# Sequence variation in a minibinder against the Helicobacter ATP synthase epsilon chain

The target is the ATP synthase epsilon chain from Helicobacter.

Target sequence: MENLTLSIVTPYGSIYNGEVKYVVIPGSEGEFGVFPGHCNLLSLLKVGVIEFENLEGNKGLVAINWGHAQISDTDVNIIADGAVAIAGNTESEIVAAISDAKTLLKEASDDSALFGMVVSRVESDYKNFIK

Starting binder sequence: SRLRRDIRQVVRFLRRIIDFLRANVPEELFQILKPDFEIMIGFVRDLPNSGLSDDAELSAEYDLNINQAMLFIKDGGDRYKFIVQGGEVVQVPN

Computed backbone of the complex, before any changes:
């Protein structure tokens, strides 16, 4: 049906590439949802968290320090200076990913609420991140 | 400061848009659009002289359908939006 292709890359490699139902990106006026059919836009992305849901209903979270998005009706291409995906097969892998995300966000911002937001989102959907 | 970091990030973003447009639109259109970016970059670089707090936050977007850059500023509870129109940066409604 209607889907987006999401690509998140850094200078060091690809962080995510896949089809998603939607993606939420960090903008200056708050989080910004992108669904299929969105207008053509280049957007500055602030330090924060990208959230998406793949076609299987699994949630994804990626912390970024700075970047931009190229958005069309079918694609969202994100280029970030640094990014950490919150992913893993075990609780200890998820905890390690959260720790790496904290470091990225803290180096990019003095706002400790961003780290709290990451932890809160993982806790609310914890089983979706542990296999 | 947050303001000065965001100024650097917005200027970097605007220059990436210039590079994108140079590569993707006809030269005649690019030459029409490019001056607006220099006007916006100058405005953004002068923001420390505008009375904004050091904690003001900046962001930006570019609408590819109408070829228009928009600057967003948040300072405390206040929000401002700007475009380039007629060779000048003008404030528009939120």

All structures and binding effects described here are computed predictions, not experimental measurements.

## 1. Phenylalanine 20 to tyrosine

Changing binder phenylalanine 20 to tyrosine leaves predicted affinity about the same. In the first helix, Phe20 rests against target Leu42, and tyrosine keeps this contact while also reaching target Gln70. The added hydroxyl seems to fit without offering an advantage, so the starting design remains the current lead.

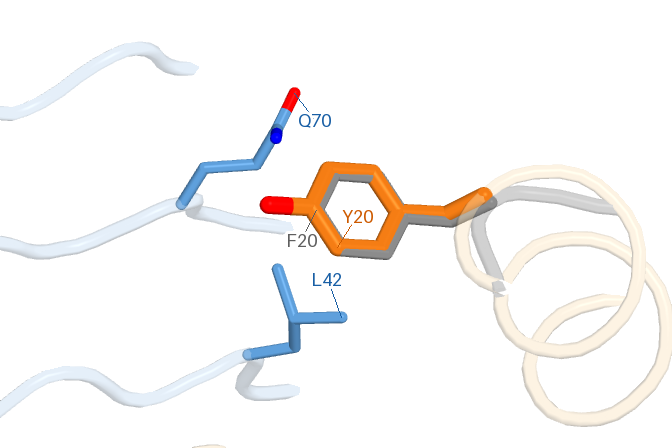
Phenylalanine 20 to tyrosine, with the old side chain in gray, the new one in orange, and target Leu42 and Gln70 in blue. Here and below, any dashes link polar atoms that lie close in one sampled model; only those that persist from model to model count as bonds in the text.

## 2. Leucine 64 to tyrosine

Editing leucine 64 to tyrosine is expected to reduce affinity sharply. Leu64, in the loop after the binder's first strand, forms a backbone hydrogen bond with target Asn40 and lies against both Asn40 and Leu42. The variant cannot be placed reliably on the target, perhaps because a rigid aromatic ring fits poorly where the branched leucine sits.

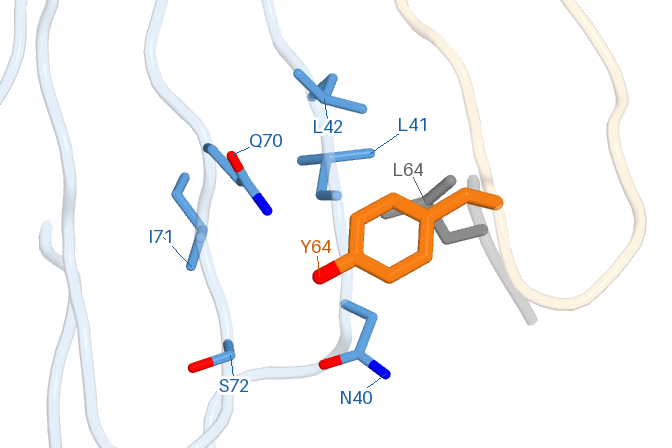
Leucine 64 to tyrosine, among target residues including Asn40, Leu42 and Gln70.

## 3. Leucine 64 to alanine

With the edit of leucine 64 to alanine, computed binding goes down steeply. No dependable bound arrangement emerges, and a methyl group probably cannot replace leucine's packing against target Asn40 and Leu42. Since larger and smaller residues both fare badly, this loop position appears to need a particular shape.

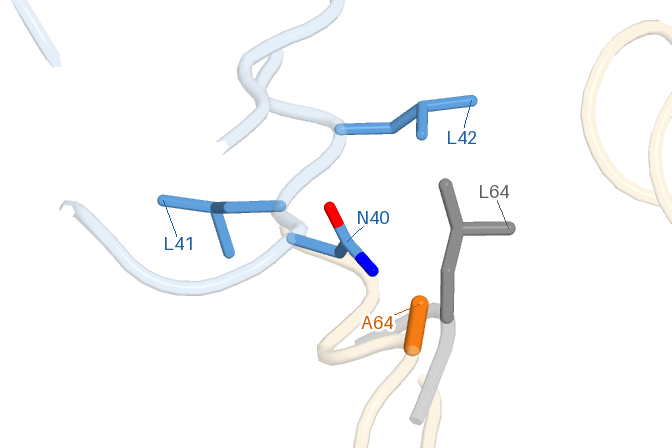
Leucine 64 to alanine, beside target Asn40, Leu41 and Leu42.

## 4. Phenylalanine 13 to alanine

The predicted effect of changing phenylalanine 13 to alanine is strongly negative. From the binder's first helix, the ring contacts target Leu42, Ser43, Leu44 and His68, all in strands. The alanine variant has no well-defined position on the target, suggesting that burial of this ring anchors the helix.

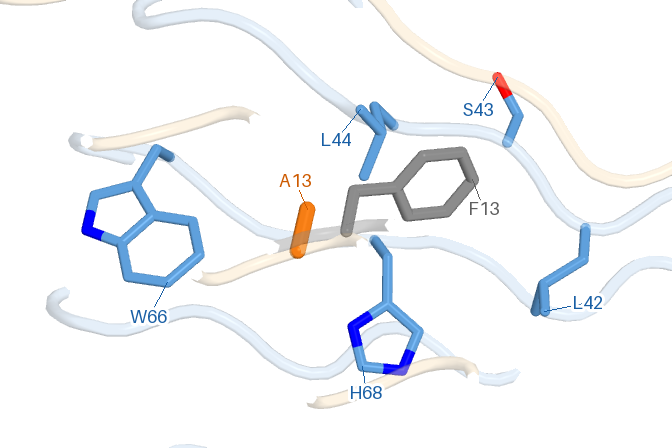
Phenylalanine 13 to alanine, with target Leu42, Ser43, Leu44, Trp66 and His68.

## 5. Lysine 81 to tyrosine

This step changes binder lysine 81 to tyrosine, and computed binding hardly moves. The lysine, in the third strand, has no consistent target partner, whereas tyrosine lies against target Glu29 and hydrogen bonds to it. Elsewhere, binder Arg12 loses its salt bridge to target Asp81, and binder Arg16 loses its packing against target Trp66. The gains and losses may cancel, and the edit is not kept.

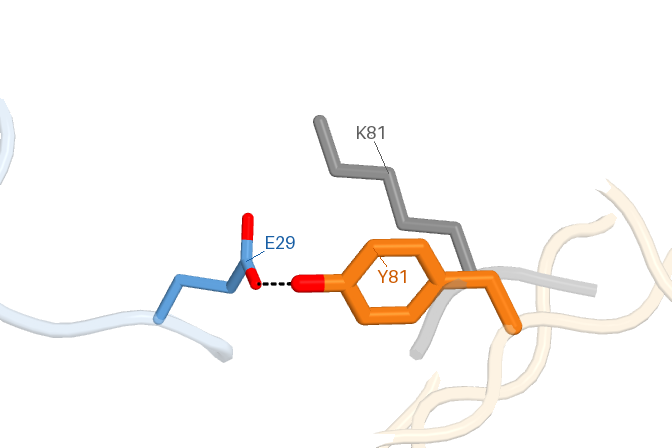
Lysine 81 to tyrosine, next to target Glu29.

## 6. Leucine 58 to proline

Changing leucine 58 to proline has an essentially neutral predicted effect. Leu58, in the binder's first strand, hydrogen bonds through its backbone to target Lys46, while proline makes no lasting contact. Lys46 exchanges its salt bridge with binder Asp6 for one with binder Glu57, and the backbone of binder Ala60 gains a hydrogen bond to target Ser28. These adjustments may compensate for the lost bond. The current lead is unchanged.

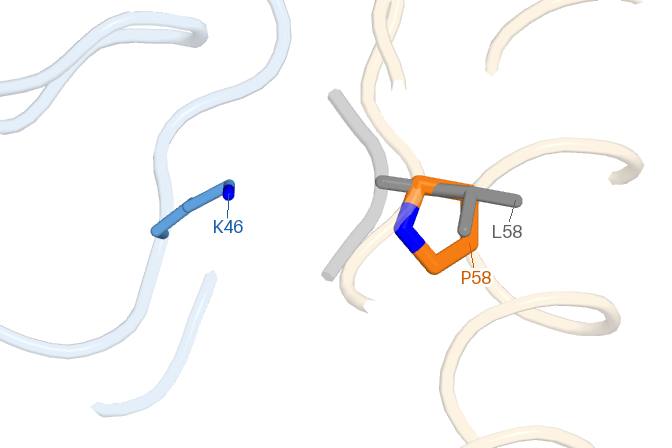
Leucine 58 to proline, near target Lys46.

## 7. Tyrosine 62 to glycine

After the edit of tyrosine 62 to glycine, the design is predicted to bind far worse. Tyr62, in the binder's first strand, pairs its backbone with that of target Leu42 and also packs against that residue. With glycine, the bound geometry is uncertain. Removing the side chain sacrifices packing and adds flexibility, which could loosen the strand pairing.

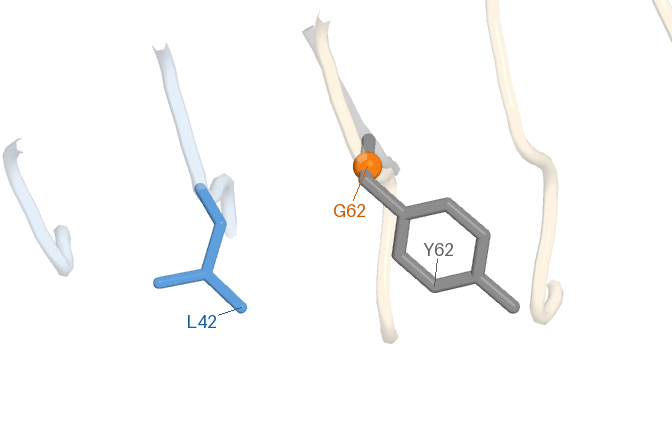
Tyrosine 62 to glycine, alongside target Leu42.

## 8. Aspartate 63 to leucine

Computed binding goes down markedly on changing aspartate 63 to leucine. Asp63, at the end of the binder's first strand, only grazes target Asn40 and Leu41, yet the variant yields no trustworthy complex. Such faint contacts do not explain so large a loss.

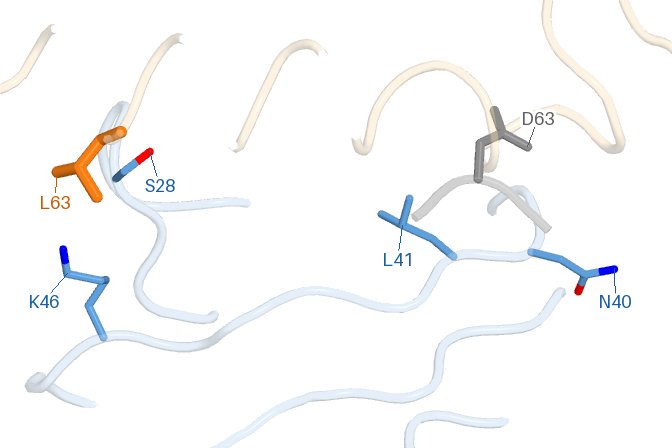
Aspartate 63 to leucine, with the variant overlaid on the earlier design's pose and target Ser28, Asn40, Leu41 and Lys46 drawn.

## 9. Leucine 64 to arginine

The edit of leucine 64 to arginine is expected to reduce affinity greatly. A long, charged side chain replaces the one resting on target Asn40 and Leu42, and the binder's placement becomes unreliable. Together with tyrosine and alanine, arginine points to a need for a medium-sized, nonpolar residue in this loop.

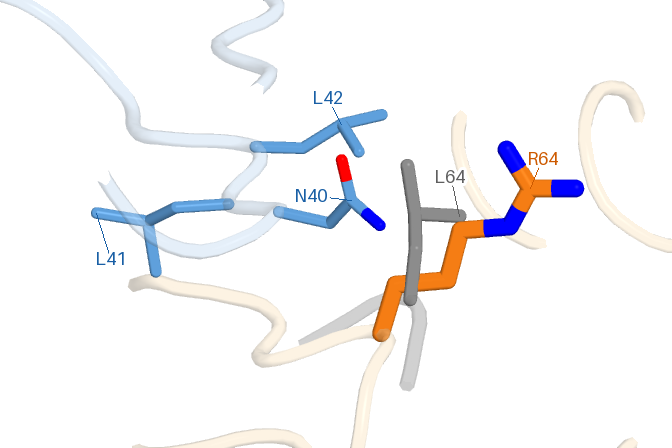
Leucine 64 to arginine, shown with target Asn40, Leu41 and Leu42.

## 10. Glutamate 61 to arginine

For glutamate 61 to arginine, the predicted effect is large and negative. Glu61, in the binder's first strand, lies against target Leu41 and Ser43, but arginine retains only the Ser43 contact. The lost packing may matter, as may the reversal of charge, although this step cannot separate the two. The starting design is still the current lead.

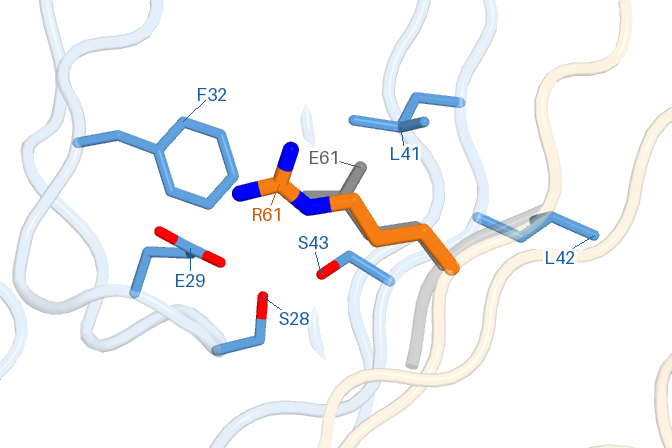
Glutamate 61 to arginine, among target residues including Glu29, Leu41 and Ser43.

## 11. Arginine 16 to tryptophan

Changing arginine 16 to tryptophan is expected to enhance affinity. Arg16, in the binder's first helix, contacts target Trp66 and His68 and hydrogen bonds to the latter. Tryptophan gives up that bond and the Trp66 contact, settling against target His68 and Leu42. Its broad ring plausibly extends the nonpolar cluster around Leu42.

Elsewhere, binder Arg12 loses its salt bridge to target Asp81, and target Lys46 trades its bonds with binder Asp6 and Leu58 for a salt bridge with Glu57. The backbone of binder Ala60 gains a hydrogen bond to target Ser28. This variant becomes the current lead.

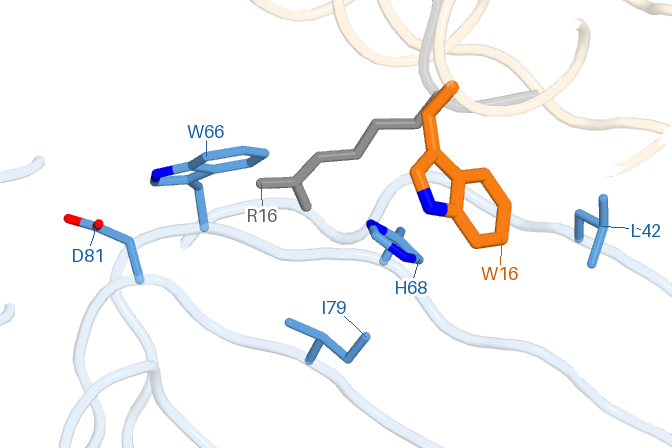
Arginine 16 to tryptophan, with target Leu42, Trp66, His68, Ile79 and Asp81.

## 12. Arginine 12 to alanine

With Trp16 in place, editing arginine 12 to alanine makes computed binding go up. Both residues contact target Trp66 from the binder's first helix. Arginine already lacks its salt bridge in the current lead, so alanine may supply the useful packing without a flexible, charged chain, while also favoring the helix. Target Lys46 returns to binder Asp6 and Leu58 and releases Glu57. The design carrying Ala12 and Trp16 is now the current lead.

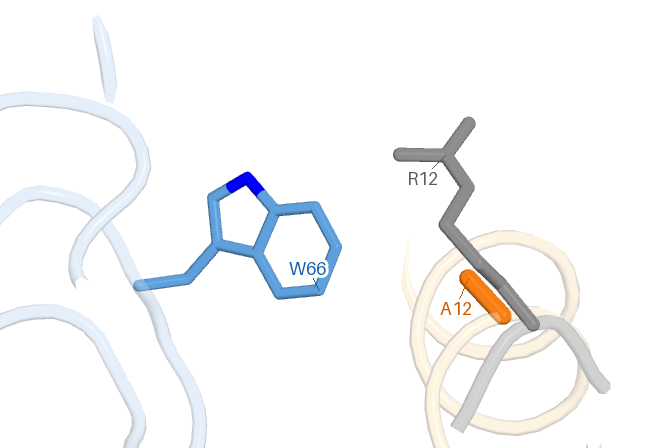
Arginine 12 to alanine, beside target Trp66.

## 13. Tyrosine 62 to phenylalanine

Predicted affinity holds roughly steady on changing tyrosine 62 to phenylalanine. The new residue preserves both the backbone hydrogen bond and the packing with target Leu42. Set against the glycine result, this suggests that the ring matters and the hydroxyl is dispensable. The current lead keeps Tyr62.

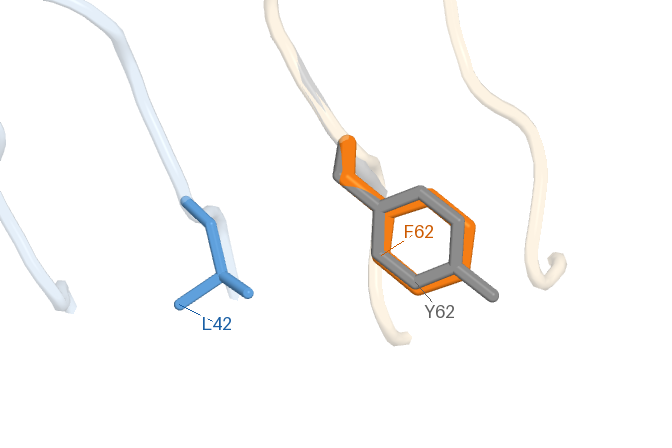
Tyrosine 62 to phenylalanine, next to target Leu42.

## 14. Aspartate 63 to lysine

The edit of aspartate 63 to lysine gives a design predicted to bind much worse. As with leucine, no convincing complex results, and the marginal contact of Asp63 with target Asn40 and Leu41 does not account for this. Aspartate might instead support the binder's own shape where strand meets loop, but that is conjecture.

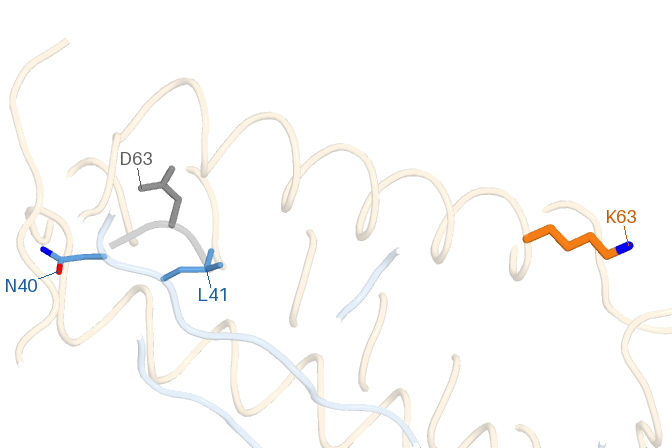
Aspartate 63 to lysine, with the variant superimposed on the earlier design's pose near target Asn40 and Leu41.

## 15. Tryptophan 16 to glutamine

Changing tryptophan 16 to glutamine has a negative predicted effect. Glutamine hydrogen bonds to target His68 but lacks the ring's packing against His68 and Leu42. Arginine and glutamine both bond to this histidine and both fare worse than tryptophan, so covering the surface appears more valuable than a polar link. Trp16 is retained.

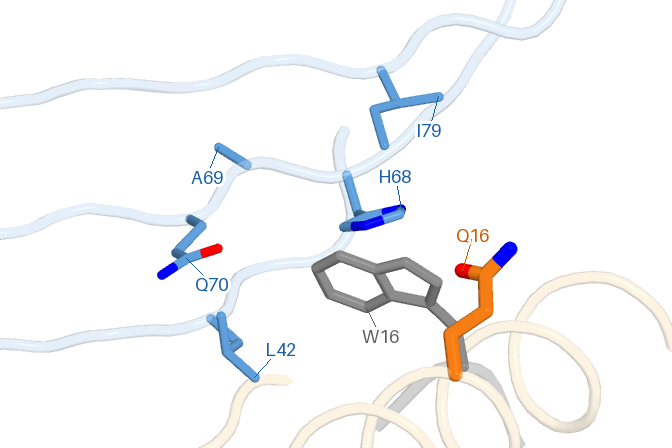
Tryptophan 16 to glutamine, among target residues including Leu42, His68 and Gln70.

## 16. Isoleucine 17 to leucine

Computed binding goes down with the edit of isoleucine 17 to leucine. Either side chain reaches target Leu42 from the first helix, but the variant loses the hydrogen bond between binder Asn65 and target Asn40. The different branching may shift the packing enough to disturb that loop. The current lead keeps Ile17.

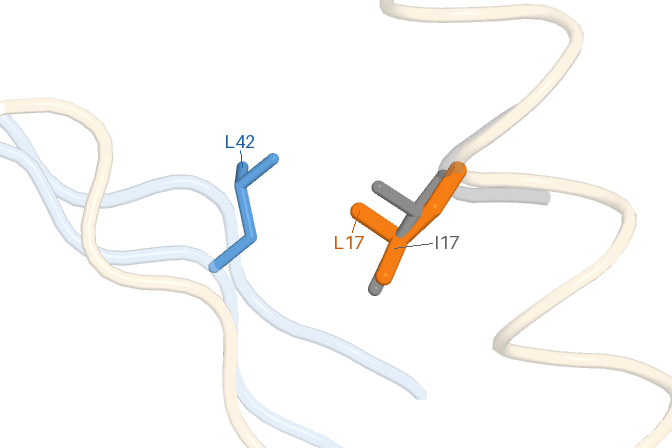
Isoleucine 17 to leucine, alongside target Leu42.

## The resulting design and the target's preferences

The best design overall comes from step 12 and combines arginine 16 to tryptophan with arginine 12 to alanine. It is predicted to bind far better than the start, and its interface is modelled with confidence.

Final binder sequence: SRLRRDIRQVVAFLRWIIDFLRANVPEELFQILKPDFEIMIGFVRDLPNSGLSDDAELSAEYDLNINQAMLFIKDGGDRYKFIVQGGEVVQVPN

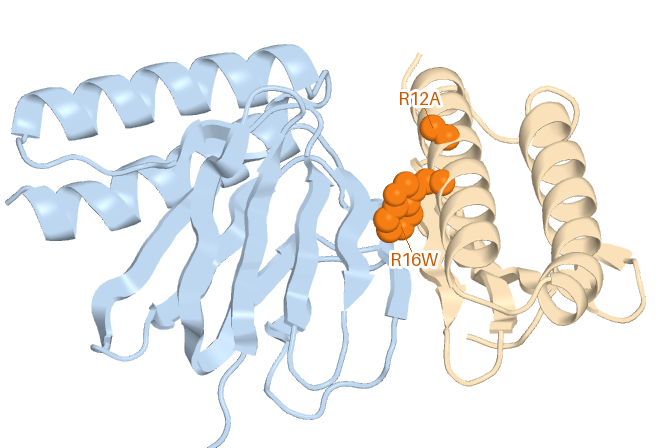
The whole final complex, with the target in pale blue, the binder in pale orange, and the side chains that differ from the start, Ala12 and Trp16, as orange spheres.

The predictions favor a binder that surrounds target Leu42 with well-fitted nonpolar side chains. On the binder's helix, this means phenylalanine at 13, tryptophan at 16, isoleucine at 17 and either phenylalanine or tyrosine at 20. With Trp16 present, alanine is preferred to arginine at 12, facing target Trp66.

Binder Ala60, Tyr62 and Leu64 pair their backbones with target Leu44, Leu42 and Asn40, respectively. Along this stretch, the predictions favor glutamate at 61, an aromatic ring at 62, aspartate at 63 and leucine at 64. Binder positions 58 and 81 appear more tolerant, and the polar contacts around target Lys46 can rearrange at little predicted cost. The changes to avoid, on the same computed evidence, are removing the rings at 13 or 62, putting a flexible polar chain at 16, altering the branching at 17, replacing the acidic residues at 61 or 63, and making position 64 small, aromatic or positively charged.